# Reading the interface between NusB and a minibinder

Target, the transcription antitermination protein NusB from Bacteriovoracaceae: MKVTNVTSNTNTTKRTIGREYAFKFIYKHLLNDFSTEKSEIINDSKALNDALNLFDDSYHEEDSEHPDNKIDIHTKMFAKELILGSLRQEPTNSKLIEKYLTNNNLQKVDRMNLAVLLLGSYEILSDKDTPAGVFINEYVNIAKKYCPNDSHGFINSVLDKIAKDHR

Starting binder, 72 residues: MSVKEKVEEKLKEVAKALKEEKLEISEEDMEWVIKEYFDDDEEVYKEALKELEENPKEFIEELKYLIELNKQ

Structure prediction before any mutation:
């Protein structure tokens, strides 16, 4: 029996779903000039819960493949941690991401790619006991599903450099 | 007793029962988890109670992981 990854004792599918949920939430808010709501969310648990409840309504309506797909509590708690942690660390992690961009200009990064990079950076830097490749693979898969074609190679390159330099 | 109080009592009971499996959660960490993730959301407390009754070990394992992730 493998005991090589304690962080996978919960259902691995639930964690993958939680990452996708967090990605869609972060991306939606990056598009909408999120700066005021971000400050409220990271400092007020009620504000975060209200934002997630509103997002849940639209999330279920947009998932036509799973119209009754309600996110279980494990998935939602994990997604909440990813959202909260990535937003709280965003000022620091944005500077790290920008360091590894060819033009050092975060404003030119596609918003879907930025959402993936912020979440990936958070997990890689926050769980140093899990091999970084586990996280990189998860976020590359999100990029393949949602981001423009060649983006997953870019995502892999940036996250790999962050893992090698900062773990 | 409110659903919130039932969940908090059940969390302490289950975490204590799982001490031999190294799944113990300190009172400080339990208070943090309750504040950050449950935060008086009655629907979340109802779902947590159901999970604690049906899958207590898995639920405590997830809470411990979230605590560890946050402490980084």
């Amino acid at each position: 029996m493998k005991v090589t990854n304690v962080t996978s004792n919960t259902n691995t599918t639930k964690r993958t779903i939680g990452r996708e949920y967090a990605f869609k939430f972060i991306y939606k808010h990056l598009l909408n000039d999120f700066s005021t709501e971000k400050s409220e969310i990271i400092n007020d648990s009620k504000a975060l819960n209200d934002a997630l409840n509103l997002f849940d309504d639209s999330y279920h309506e947009e998932d036509s493949e799973h119209p009754d797909n309600k996110i279980d509590i494990h998935t939602k708690m994990f997604a909440k941690e990813l959202i909260l942690g990535s937003l709280r660390q965003e000022p620091t992690n944005s500077k790290l991401i920008e360091k590894y961009l060819t033009n050092n200009n975060l404003q030119k990064v596609d918003r879907m790619n930025l959402a993936v990079l912020l979440l990936g950076s958070y997990e890689i830097l926050s769980d140093k006991d899990t091999p970084a490749g586990v996280f990189i693979n998860e976020y590359v898969n999100i990029a393949k599903k949602y981001c423009p074609n060649d983006s997953h190679g870019f995502i892999n390159s940036v996250l790999d450099k962050i893992a090698k330099d900062h773990r | 007793m409110s659903v919130k109080e039932k969940v908090e009592e059940k969390l302490k009971e289950v975490a204590k029962a799982l001490k031999e499996e190294k799944l113990e959660i300190s009172e400080e960490d339990m208070e943090w988890v309750i504040k950050e993730y449950f935060d008086d959301d009655e629907e979340v407390y109802k779902e947590a109670l159901k999970e604690l009754e049906e899958n207590p070990k898995e639920f405590i394992e997830e809470l411990k992981y979230l605590i560890e992730l946050n402490k980084q």

The site is mostly helical. NusB I73, M77 and F78 form a hydrophobic patch, bordered by R15, H74, K80 and E81. Binder helix 4 lies across it with F59, Y65 and L66, helix 3 meets the target's I73 and H74, and helix 2 sets Y37 against its M77, K80 and E81. The loop after helix 2 reaches NusB S45 and N49.

All structures and binding verdicts here come from computation, not from measurement. Each mutant is built on and compared with the incumbent, the best design so far.

## Helix 4 and the helix 3 edge

L69V/N70I is predicted to be very harmful. Binder L69 rests against NusB E81, Y122 and S126, while N70 only grazes the target, and the mutant has no reliable bound model. Both replacements are β-branched, which may strain the helix, and valine has less reach than leucine, but neither mutation can be blamed alone.

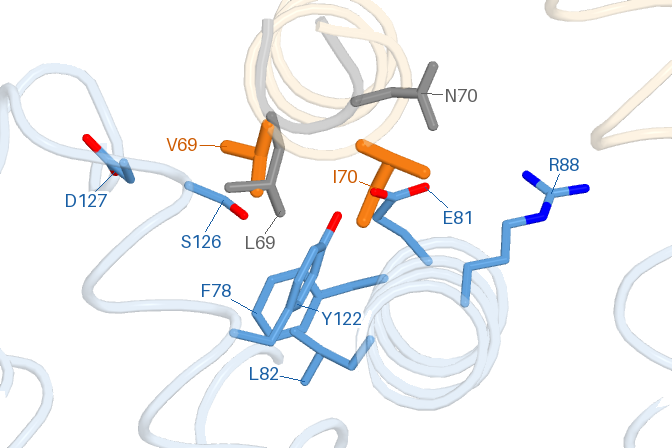
L69V/N70I overlaid on the incumbent's pose near NusB E81, Y122 and S126, with old side chains gray, new ones orange and target residues blue. Here and below, any dashes link polar atoms that lie close in one sampled model; a bond that most other predictions lack is treated as absent in the text.

L66Y is also predicted to be strongly harmful. The leucine sits centrally, against the target's M77, F78 and E81, and no convincing complex emerges with tyrosine. Probably a larger, rigid ring with a polar tip does not fit that space.

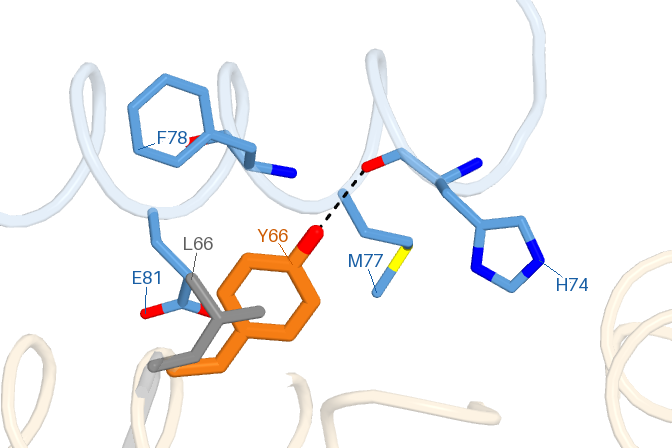
L66Y beside NusB M77, F78 and E81.

For E47D, the prediction is harmful. Glutamate on helix 3 leans on NusB I73, whereas the aspartate mutant's placement is uncertain. The charge is unchanged, which points to lost reach or to aspartate's lower helix propensity.

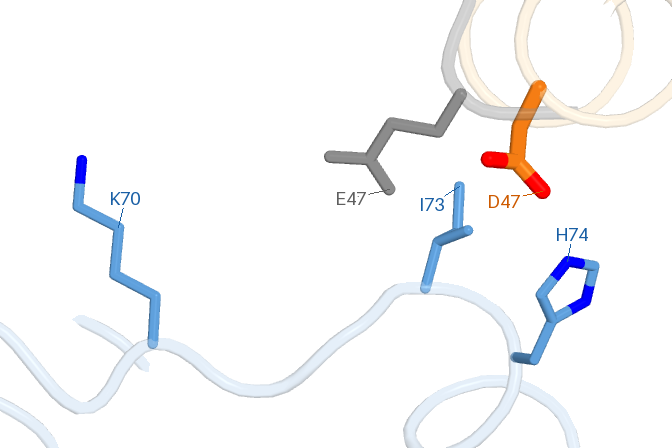
E47D near NusB K70, I73 and H74.

E61T is predicted to do a great deal of harm. Binder E61 has no lasting contact with NusB, so contacts cannot explain why the mutant lacks a settled pose. Threonine may simply destabilize helix 4.

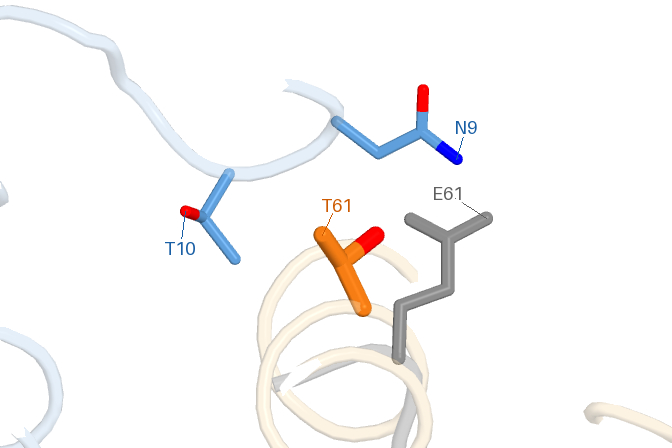
E61T superimposed on the incumbent's pose, with NusB N9 and T10.

Y65F comes out as very harmful in the prediction. The tyrosine lies against NusB R15 and F78 and hydrogen bonds to D127. Phenylalanine keeps the ring, yet its binding mode is unclear, suggesting that the hydroxyl helps hold helix 4 in register.

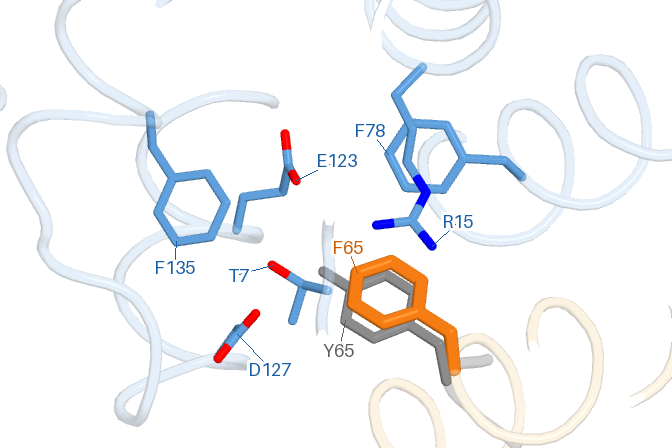
Y65F overlaid on the incumbent's pose, among NusB R15, F78 and D127.

## The loop and the helices around the central patch

D39S/E62S is predicted to be helpful and becomes the incumbent. In the loop, D39 touches NusB S45 and hydrogen bonds to N49 and the K46 backbone. Serine instead bonds to the target's S45 backbone and nestles against S45 and N49. On helix 4, position 62 trades a salt bridge with NusB R15 for a hydrogen bond to H74.

Nearby, the binder's K35 backbone now bonds to NusB S45, D41 bonds to NusB N49, and E36 meets NusB L84. Smaller side chains may let the surfaces settle closer, though the credit belongs to the pair.

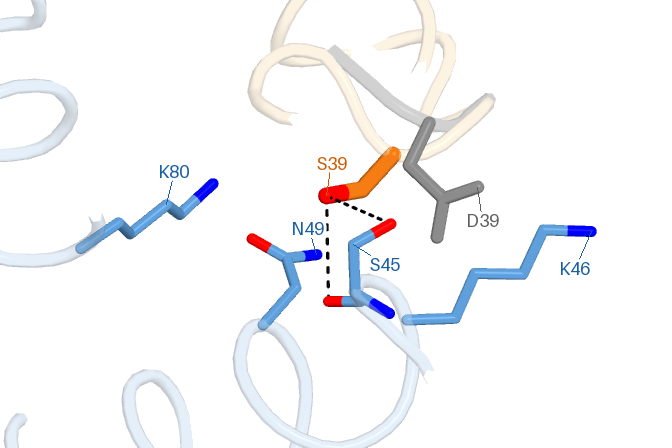
D39S with NusB S45, K46 and N49.

E36N is predicted to be severely harmful. This helix 2 glutamate lies along NusB L84 and forms a salt bridge with R88. The shorter, neutral asparagine hardly reaches either, and binder S39 loses its bond to the target's S45 backbone. Length and charge probably both count.

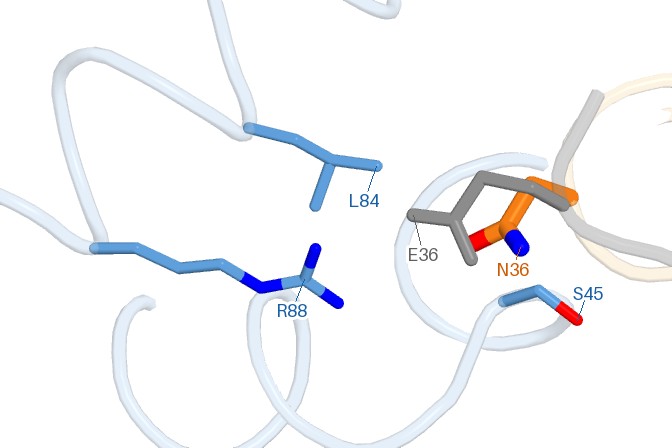
E36N facing NusB L84 and R88.

With A48W, the predicted effect is very harmful. Alanine on helix 3 just brushes NusB I73, and the tryptophan mutant cannot be placed reliably. A light contact need not mean spare room, and the indole may crowd the target or the binder's own helices.

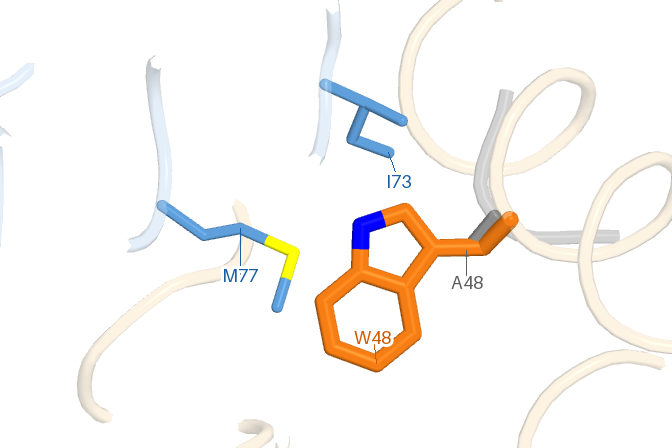
A48W near NusB I73 and M77.

V33I/E51K is predicted to be highly harmful. Position 33 makes no persistent target contact with either side chain. E51 touches NusB I73 and hydrogen bonds to H74, whereas lysine pairs with NusB E81 in a different binding pose. Charge reversal is the likelier culprit, though it is not isolated. A new salt bridge evidently does not guarantee a better interface.

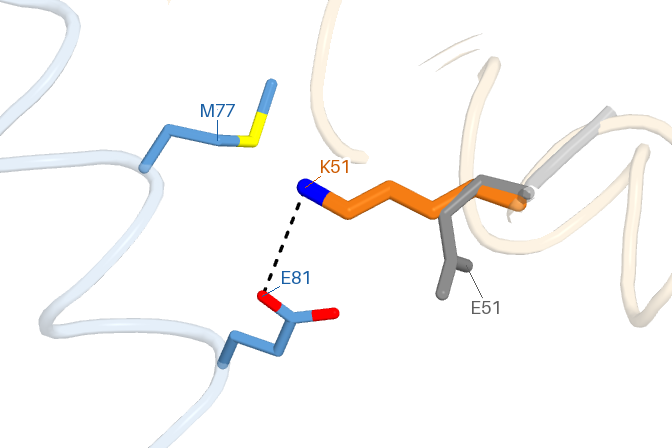
E51K with NusB M77 and E81, the old binder laid onto the new pose.

S39E/F59Y is likewise predicted to be very harmful, and yields no dependable complex. It removes the serine that bonds to the NusB S45 backbone and adds a hydroxyl to a ring seated on the target's I73, H74 and M77. Crowding at the loop, burial of a polar group, or both could be responsible.

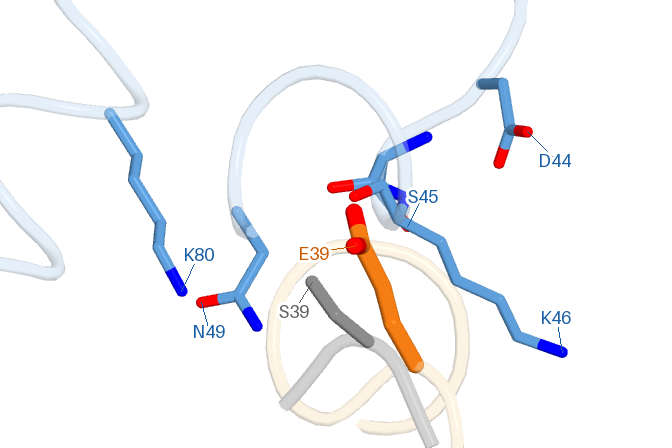
S39E overlaid on the incumbent's pose, near NusB S45, K46 and N49.

Prediction marks F38Y/F59K as strongly harmful. Both phenylalanines contact NusB M77, and without them the bound arrangement is unresolved. Putting lysine's charge on a hydrophobic patch looks costly, but the added hydroxyl at binder position 38 may contribute.

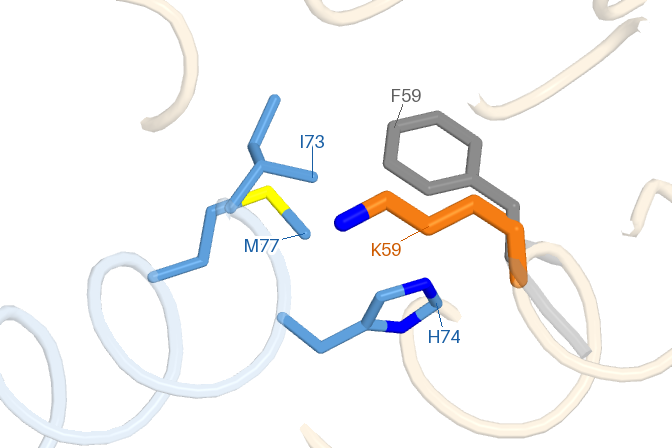
F59K superimposed on the incumbent's pose, against NusB I73, H74 and M77.

## The rim of the interface

E47Q is predicted to be very harmful. In the incumbent, E47 both touches NusB I73 and hydrogen bonds to its backbone. Glutamine keeps only the packing, and the binder's loop loses contacts with the target's S45 and N49. Taken with E47D, this suggests the position needs both a carboxylate and glutamate's length.

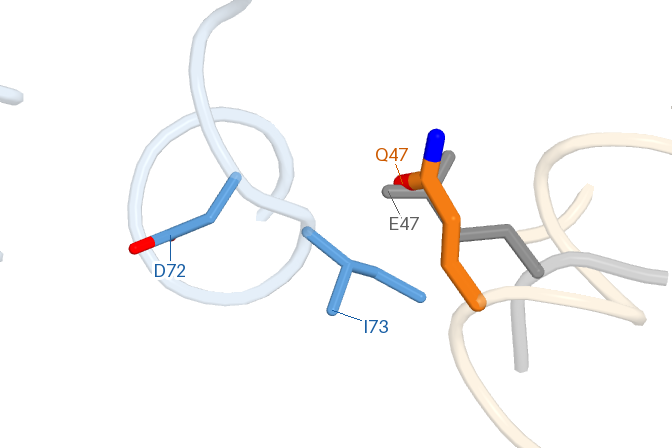
E47Q beside NusB D72 and I73.

L69R is predicted to be harmless but no real gain, so leucine stays. Arginine keeps the packing against NusB E81 and D127, gives up S126, and adds salt bridges to E81 and E123. Meanwhile, binder Y37 and Y65 lose their hydrogen bonds to the target's E81 and D127, and F38 leaves NusB M77. The gains and losses appear to cancel.

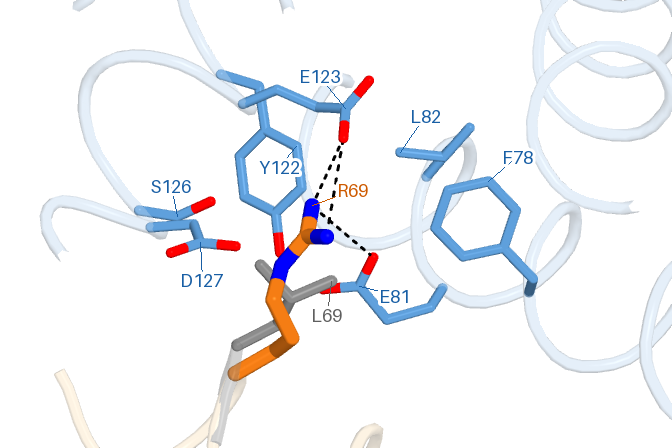
L69R among NusB E81, E123 and D127.

The prediction for E51F is severely harmful. Phenylalanine might seem a good partner for NusB I73, but it cannot reproduce glutamate's hydrogen bond to the target's H74, and no trustworthy pose results. As the mutant containing E51K also suggests, that polar contact seems important.

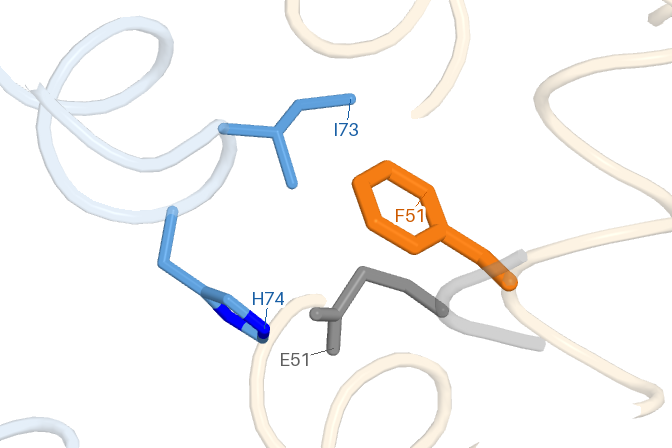
E51F overlaid on the incumbent's pose, with NusB I73 and H74.

E58Y is predicted to be harmful. On helix 4, glutamate forms a salt bridge with NusB K14 and rests on H74. Tyrosine still touches both and adds a hydrogen bond to NusB N11, but the charge pair is gone. Binder K35 and S39 also lose their bonds to NusB S45, and F38 its contact with NusB M77, apparently outweighing the addition.

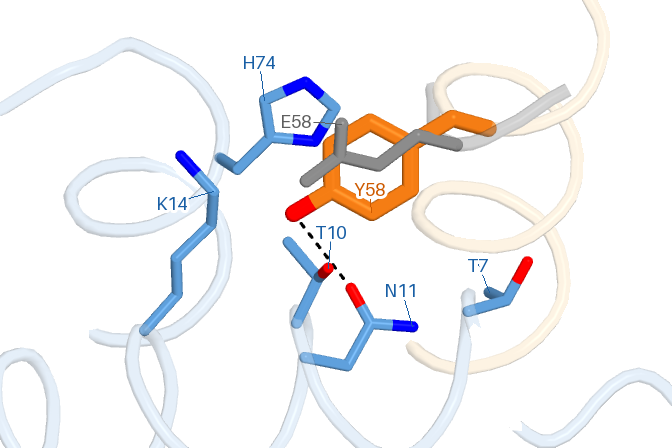
E58Y near NusB N11, K14 and H74.

## Along helix 4, from NusB H74 to Y122

S62N is predicted to be highly harmful. Serine's hydrogen bond to NusB H74 gives way to simple contact. Farther off, E36 comes away from the target's L84, and S39 loses its bond to NusB S45 and its packing against N49. Extra bulk here may shift the whole binder.

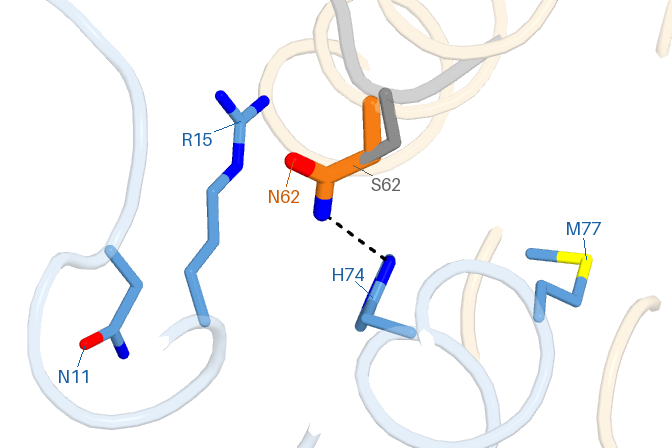
S62N with NusB R15, H74 and M77.

S62Q/L69H is very harmful by prediction, leaving no well-defined complex. It replaces the serine bonded to NusB H74 and the leucine lying on the target's E81, S126 and D127. This fits a preference for a small residue at 62, although histidine at 69 could also be at fault.

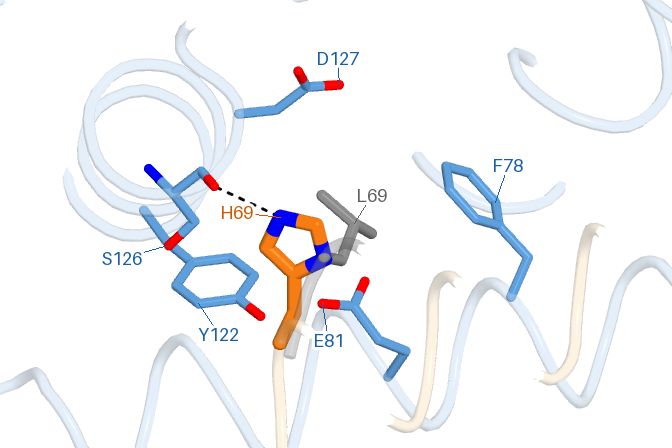
L69H beside NusB E81, S126 and D127.

N70A is predicted to be very helpful and becomes the incumbent. Asparagine only skims NusB E81, and alanine only skims E81 and Y122, so direct contacts explain little. Elsewhere, the binder's L69 backbone gains a hydrogen bond to NusB Y122, and D41 gains one to NusB N53. Against that, S39 loses its packing against NusB S45, and E36 approaches the like-charged NusB E81. A small, helix-favoring residue may steady the end of helix 4 and let it sit closer.

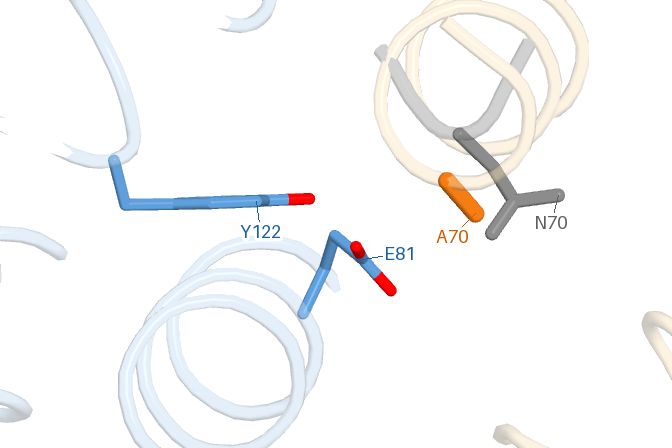
N70A near NusB E81 and Y122.

## The whole interface

The best design is D39S/E62S/N70A, predicted to be far better than the start, with a confidently modelled interface.

Its sequence: MSVKEKVEEKLKEVAKALKEEKLEISEEDMEWVIKEYFSDDEEVYKEALKELEENPKEFIESLKYLIELAKQ

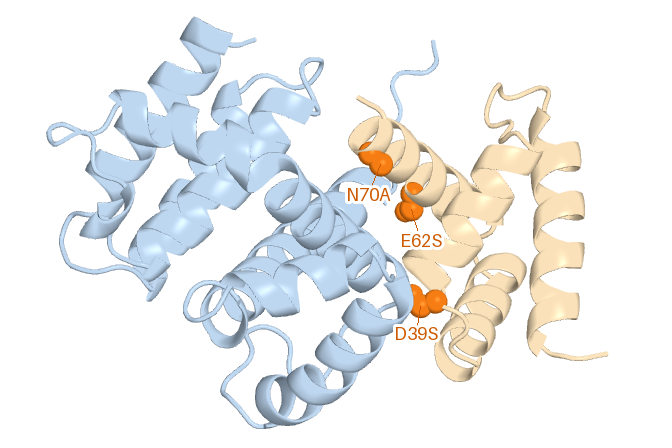
The final complex, with NusB pale blue, the binder pale orange and the D39S/E62S/N70A side chains as orange spheres.

The predictions favor a binder that covers NusB I73, M77 and F78 with well-fitted nonpolar side chains, here F59 and L66. Flanking them, binder Y37 and Y65 combine ring packing with hydrogen bonds to the target's E81 and D127. Around the rim, glutamates are favored at binder positions 36, 47, 51 and 58, facing NusB R88, I73, H74 and K14 respectively.

Small residues do best at binder positions 39, 62 and 70, with the two serines supported as a pair and the alanine on its own. Position 69 accepts leucine or arginine. The predictions argue against extra bulk at 48, 62 or 66, removing the Y65 hydroxyl, and shortening or neutralizing the rim glutamates. More tentatively, they disfavor polar groups at 59 and new β-branched residues in helix 4, even where it does not touch NusB.